Designing a minibinder against outer membrane protein W

The target is outer membrane protein W from Gammaproteobacteria: MKKLTALVLAAATLAPAVSIAHEAGDFLFRAGTATVRPNVGGDDVKINGLGNLGTFGANNNTQLGLTFGYMITDNIGVELLAATPFEHKVGTGPTGNIATVKHLPPTLMAQYYFGSKEDKLRPYLGAGVNYTFFFDEKFNSTGKTAGLSDLDLSSSWGFAAQAGMDYMLTDNWMLNASVWWMNIETDVKFKAGGEQYKVDTRLDPFVFMFGAGYRF

The starting design is a 65-residue minibinder: DEELNAKVISLFISGALDFISTLEKIKEENPDGEMSDEDQLKLFSVFANMMFSIKFTVKKLEAQQ

Computed backbone of the complex, before any changes:
Amino acid sequence: MKKLTALVLAAATLAPAVSIAHEAGDFLFRAGTATVRPNVGGDDVKINGLGNLGTFGANNNTQLGLTFGYMITDNIGVELLAATPFEHKVGTGPTGNIATVKHLPPTLMAQYYFGSKEDKLRPYLGAGVNYTFFFDEKFNSTGKTAGLSDLDLSSSWGFAAQAGMDYMLTDNWMLNASVWWMNIETDVKFKAGGEQYKVDTRLDPFVFMFGAGYRF
Amino acid sequence: DEELNAKVISLFISGALDFISTLEKIKEENPDGEMSDEDQLKLFSVFANMMFSIKFTVKKLEAQQ
């Protein structure tokens, strides 16, 4: 038996016999898929020479999601969401897709976990704050041919909410699934025909996560 | 409890695969477009059904012990 394996087994025999799930002082790490579904709305895109193009729309994107949690009590925790950058195709009904944008939505949550440290299934609800910043905003060939340039999306602060569950497979390993709501609003700025435009846009995405986690 | 773990793993994997399949079907029908409200409801339903199935199964089997 390798020294590392023997050390892990020894550590497991020293663990409290009654705790098989989240308890005060635990660190929780989760990793898996994060799928962002934007609920795009806001002001209509009105451009001289092109008319009213309706609201912006965006497609879904799936990335690696990571969360870092800490249990303050057996039932109250905090969690930080991180992910690899999301990329969305953006457009309007009449134009189709005319741009791509990337964003990161770091989100900090306070959480209430149902059940006790003796329960393998720990459903939870959370509320918190999202900060989202955009980068690599660019028009595609369709947008450039239409005379669009200088795309910029402003950063956003907003409320976030979540519902999820952890299921302990062992004292340490778990399955996780969650859904998140994030209030994300941005000013979409661009030039068309030498004129500056600003379109107030609501994204308000849902984020779905499926993954595994580890309780330290 | 090896039986409970096996059932929960099965429900989780089935739910995740159903979600992926639903998402891929939506993408095929609308590869570059935004998702409709109806399609969003389908994704929520798949997610919710998995969560409740796991919760119900865990409660049921733990009550039998």
């Amino acid at each position: 038996m390798k020294k590392l394996t023997a050390l892990v087994l020894a550590a497991a025999t020293l663990a409290p016999a009654v705790s098989i799930a989240h308890e005060a002082g635990d660190f929780l790490f989760r990793a898996g898929t994060a799928t962002v579904r934007p609920n795009v709305g806001g002001d209509d895109v009105k451009i001289n020479g092109l008319g009213n193009l309706g609201t912006f729309g965006a497609n879904n994107n799936t990335q690696l999601g990571l969360t870092f949690g800490y249990m303050i009590t057996d039932n109250i925790g905090v969690e930080l969401l991180a992910a690899t950058p999301f990329e969305h195709k953006v457009g309007t009904g009449p134009t189709g897709n005319i741009a791509t944008v990337k964003h990161l939505p770091p989100t900090l949550m306070a959480q209430y976990y149902f059940g006790s440290k003796e329960d393998k299934l720990r459903p939870y609800l959370g509320a918190g704050v999202n900060y989202t910043f955009f980068f690599d905003e660019k028009f595609n060939s369709t947008g450039k041919t239409a005379g669009l340039s200088d795309l910029d999306l402003s950063s956003s602060w907003g409320f976030a909410a979540q519902a999820g569950m952890d299921y302990m497979l062992t004292d340490n390993w778990m399955l996780n699934a969650s859904v998140w709501w994030m209030n994300i609003e941005t000013d979409v700025k661009f030039k068309a025909g030498g004129e500056q435009y600003k379109v107030d846009t609501r994204l308000d995405p849902f984020v779905f996560m499926f993954g595994a986690g580890y309780r330290f | 409890d090896e039986e409970l773990n096996a059932k929960v793993i099965s429900l989780f994997i089935s739910g995740a695969l159903d979600f992926i399949s639903t998402l891929e079907k939506i993408k095929e029908e609308n590869p570059d477009g935004e998702m409709s409200d109806e399609d969003q409801l389908k994704l929520f339903s798949v997610f919710a059904n998995m969560m409740f199935s796991i919760k119900f199964t865990v409660k049921k089997l733990e009550a039998q012990q």

Every structure and every statement about binding here comes from computational prediction, not measurement.

What does A16S/Q40Y do to the starting design? The binder's Ala16, in its first helix, rests against target Phe210, while Gln40, in its second helix, hydrogen-bonds to target Arg37 and lies against Phe206. The pair is expected to reduce affinity sharply, and the model cannot place the variant reliably. Serine may be too polar beside Phe210, or tyrosine too bulky near Arg37.

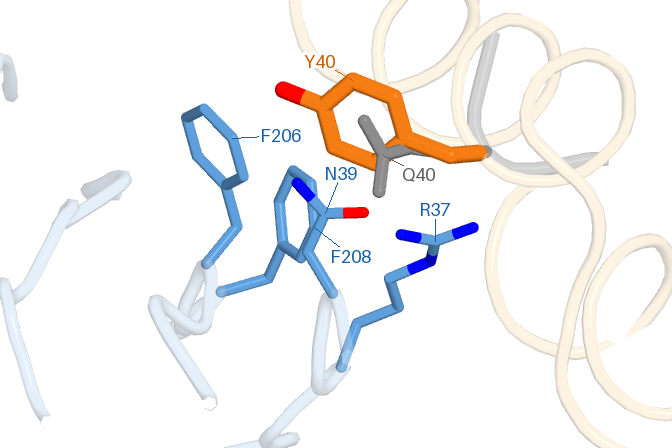
Q40Y near target Arg37, Asn39, Phe206 and Phe208, with the old side chain in gray, the new one in orange and target residues in blue. The close-ups each come from a single predicted structure, whose polar contacts are dashed; some don't hold up in repeat predictions, and the text doesn't count them.

How about N5V/M35Y? The binder's Asn5 hydrogen-bonds to target Lys120, Tyr167 and the Leu169 backbone. Met35, in the loop between the helices, leans on target Arg37 and bonds to it through its own backbone. This variant ranks far worse, with no dependable binding mode. Valine cannot make asparagine's side-chain hydrogen bonds, and tyrosine may crowd the loop.

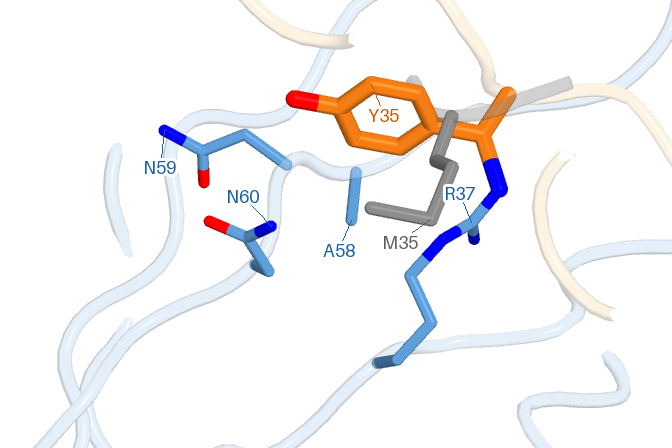
M35Y beside target Arg37, Ala58, Asn59 and Asn60.

What happens with Q40Y/I54T? This again replaces the glutamine that meets target Arg37, along with Ile54, which sits against target Met165. The calculation strongly disfavors it and leaves its placement uncertain. Tyr40 now features in both this setback and the first, although threonine could also be a poor partner for greasy Met165.

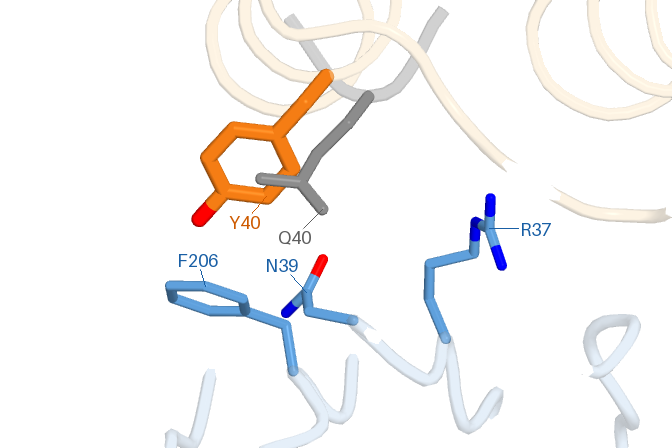
Q40Y with target Arg37, Asn39 and Phe206.

Does F19E/E34D help or hurt? The binder's Phe19 nestles against target Phe208 and Phe210, whereas Glu34 only grazes the target around Val40 and Gly57. The change is expected to hurt badly, and no convincing complex emerges. The likelier cause is Glu19, which would put a charge against aromatic rings, but the mutations are not tested separately.

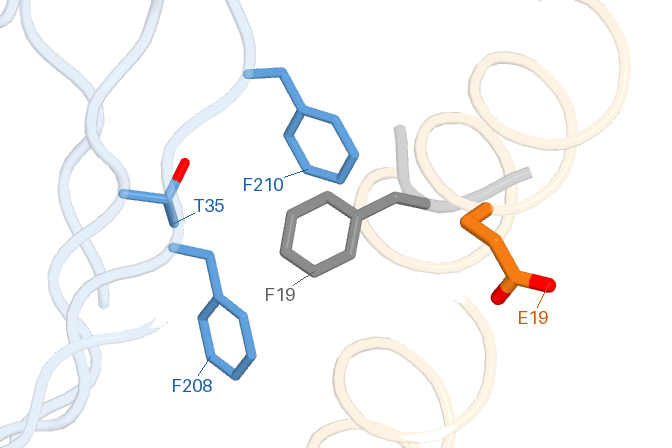
F19E, overlaid on the earlier design's pose, with target Thr35, Phe208 and Phe210.

What comes of D1E/L43E/V58L? The binder's Asp1 brushes target Lys120, Leu43 brushes Phe208, and Val58 sits against Leu121 and Tyr167. The result ranks far below the starting design and has no settled pose. Even a light contact can mark an oily environment, so a glutamate near Phe208 is a plausible culprit.

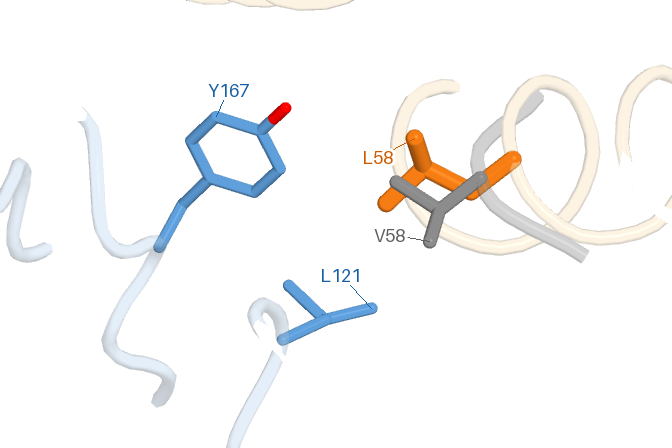
V58L next to target Leu121 and Tyr167.

How does A16L/I54H fare? The original binder residues touch target Phe210 and Met165, respectively. Predicted affinity falls steeply, and the binder's position becomes unclear. Leucine may need more room than alanine's site offers, while histidine, like threonine before it, brings polarity to Met165.

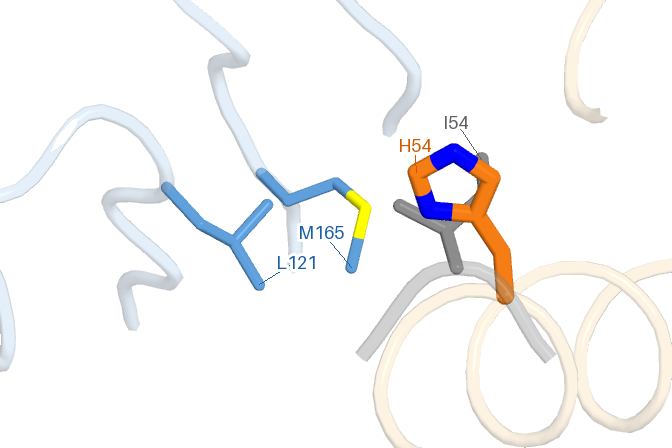
I54H, superimposed on the earlier design's pose, with target Leu121 and Met165.

And D1E/N5L/F44R? Besides Asp1 at the fringe and Asn5 with its hydrogen bonds, this replaces Phe44, which lies across target Val179, Phe206 and Phe208. It too is heavily disfavored by the calculation, which finds no trustworthy arrangement. Leucine would give up the polar contacts at position 5, and arginine would push a charge into a hydrophobic patch. The starting design remains the current lead.

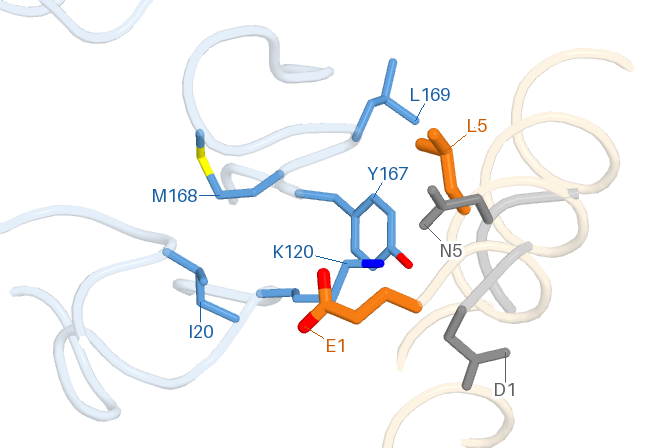
N5L and D1E, overlaid on the earlier design's pose, with target Ile20, Lys120, Tyr167, Met168 and Leu169.

What does N5D/Q40M/F44L bring? In the current lead, Asn5 bonds to target Lys120, Tyr167 and Leu169, Gln40 meets Arg37 and Phe206, and Phe44 covers Val179, Phe206 and Phe208. The combination is expected to enhance affinity greatly and becomes the current lead. Asp5 forms a salt bridge with Lys120 and keeps the bond to Tyr167, though it lets go of Leu169. Met40 gives up the hydrogen bond to Arg37 but lies along Arg37, Phe206 and Phe208, and Leu44 touches Phe208. Charge pairing and a flexible nonpolar chain both plausibly help, but no mutation can take the credit alone.

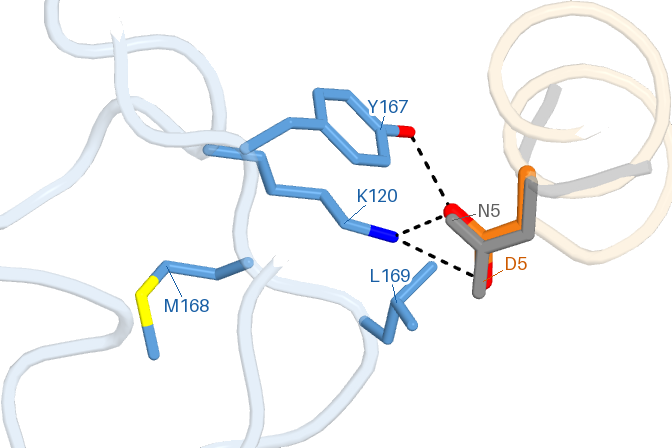
N5D among target Lys120, Tyr167, Met168 and Leu169.

What is the effect of F47G? The binder's Phe47 spreads over target Ala177, Ser178, Val179, Phe208 and Phe210. The mutant ranks far worse than the current lead and cannot be positioned with confidence. Here the loss belongs to a single mutation. Glycine probably leaves a hole in the middle of the interface, and its flexibility may also loosen the helix.

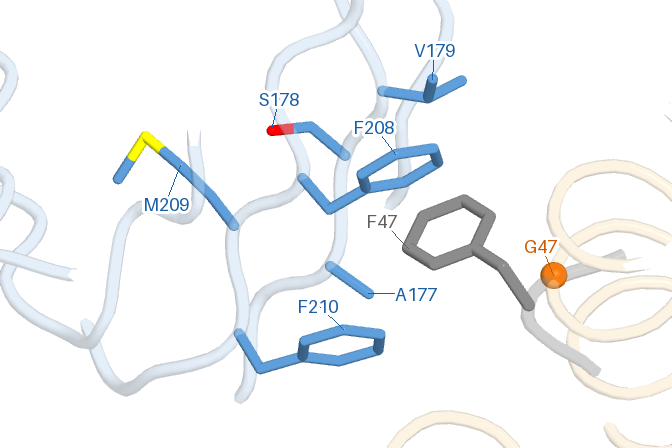
F47G facing target Ala177, Ser178, Val179, Phe208, Met209 and Phe210.

How does L4I/E34D/F47M compare? The binder's Leu4 skims target Tyr167 and Glu34 skims the loop from Gly57 to Asn59, while Phe47 makes the broad contact just described. A large drop in affinity is expected, with no clear pose. Methionine is hydrophobic but may not stand in for a flat ring, though the accompanying mutations could contribute.

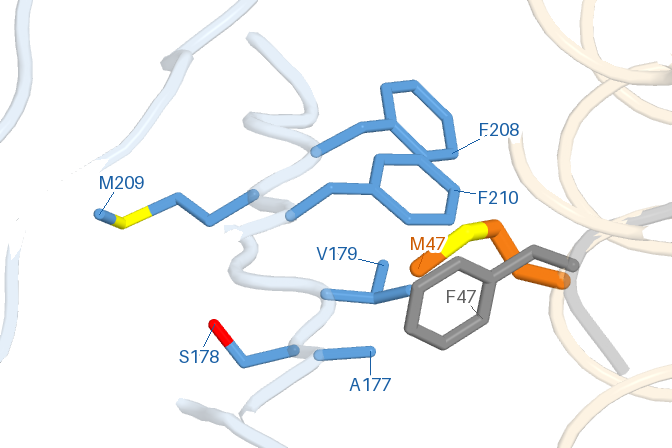
F47M with target Ala177, Ser178, Val179, Phe208, Met209 and Phe210.

What about F12S/F47H? The binder's Phe12 presses on target Leu175, Asn176 and Phe210, sharing that last residue with Phe47. The calculation comes down firmly against this variant and yields no reliable complex. Serine removes a ring and histidine supplies a smaller, more polar one, so both would probably cover this largely nonpolar surface poorly.

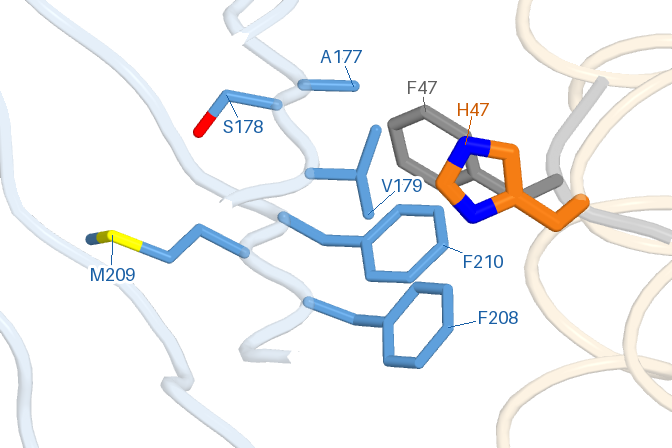
F47H, placed on the earlier design's pose, with target Ala177, Ser178, Val179, Phe208, Met209 and Phe210.

Where does L23T/K55Y land? The binder's Leu23 has only glancing contact with target Thr35, Asn60 and Thr62, and Lys55 rests on target Leu121. This pair ranks better and takes over as the current lead. Thr23 just reaches Asn60, Tyr55 stays on Leu121, and the binder's Leu43 now settles against target Phe208. An uncharged ring may suit Leu121 better than lysine does, although this trial cannot separate the effects.

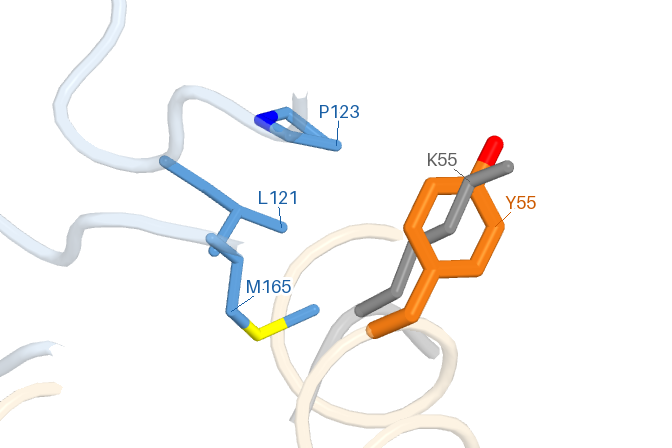
K55Y beside target Leu121, Pro123 and Met165.

What does T22V do? The binder's Thr22, in the first helix, makes no lasting contact with the target. The mutation is expected to hurt, so the current lead stands. Val22 makes no lasting contact either, and the interface offers no explanation.

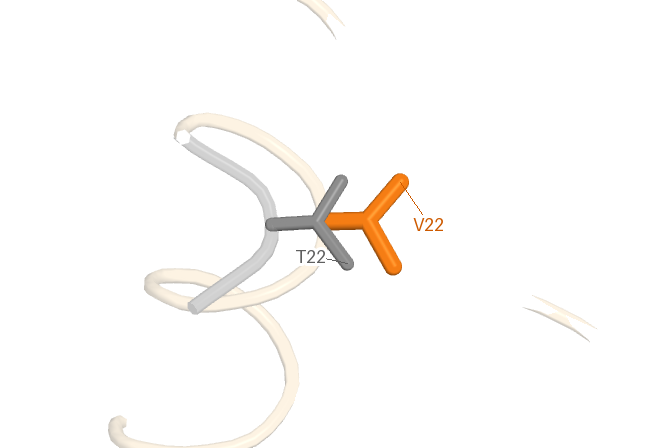
T22V, with no target residue near enough to be drawn.

How does E34N/I54V turn out? In the current lead, Glu34 hydrogen-bonds to the backbone of target Gly93, and Ile54 touches target Met165. The variant is favored by the calculation and becomes the current lead. Asn34 bonds to the Thr92 backbone instead, and Val54 keeps the Met165 contact. Unlike the threonine and histidine tried earlier, valine stays nonpolar. Unlike glutamate or aspartate, asparagine can donate hydrogen bonds to backbone carbonyls. Either feature could matter.

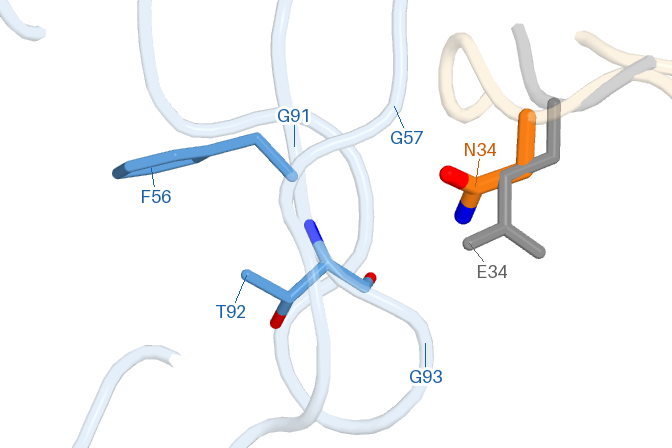
E34N near target Phe56, Gly57, Gly91, Thr92 and Gly93.

What follows from M35S? The binder's Met35 now lies against target Arg37, Asn59 and Asn60. This single mutation is expected to enhance affinity and is carried forward. Ser35 hydrogen-bonds to Arg37 through both backbone and side chain, and neighboring Asn34 gains a bond to the target's Ala58 backbone. Elsewhere, Asp5 loses its packing against Tyr167, as does Tyr55 against target Pro123. A small polar residue seems to let the loop fit more closely, consistent with the poor showing of the Tyr35 variant.

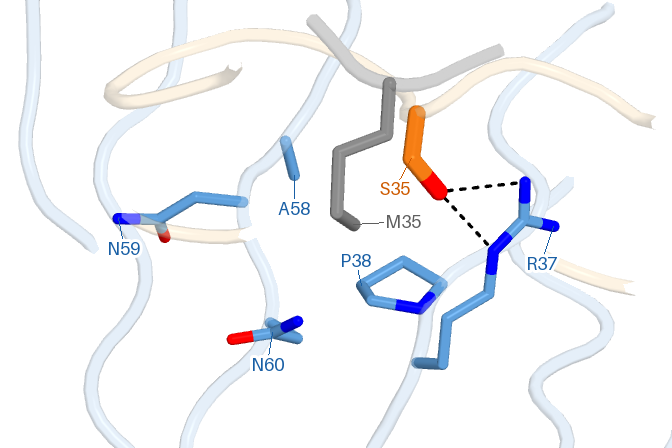
M35S among target Arg37, Pro38, Ala58, Asn59 and Asn60.

That variant is the best design overall. It carries N5D/L23T/E34N/M35S/Q40M/F44L/I54V/K55Y, ranks far better than the start, and has a confidently predicted interface.

Its sequence is: DEELDAKVISLFISGALDFISTTEKIKEENPDGNSSDEDMLKLLSVFANMMFSVYFTVKKLEAQQ

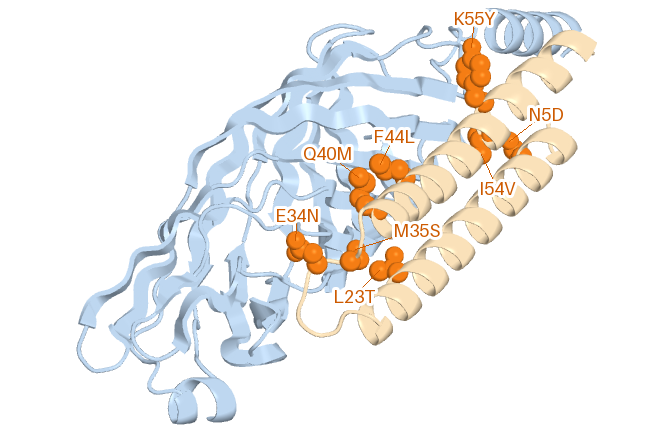
The final complex, with the target in pale blue, the binder in pale orange and side chains that differ from the start as orange spheres.

The predictions favor a binder that lays nonpolar side chains across this target's strands and makes polar contacts at the edges. At the center, binder Phe12, Phe19 and Phe47 gather around target Phe210, with small Ala16 alongside, and the evidence for keeping the ring is most direct at position 47. Aliphatic Met40, Leu43 and Leu44 cover target Phe206 and Phe208. Further along, Met51 and Val54 meet target Met165, and Tyr55 and Val58 meet Leu121.

At one edge, the calculation favors designs with aspartate at binder position 5, paired with target Lys120 and Tyr167. At the other, it favors small, neutral hydrogen bonders in the binder's loop, with Ser35 at target Arg37 and Asn34 at the nearby loop backbones. The things to avoid appear to be removing the central rings, putting charge at 19, 43 or 44, polar residues at 54, hydrophobic ones at 5, and tyrosine at 35 or 40. Most of these warnings come from combined mutations, so they are tendencies in the predictions rather than established rules for each position.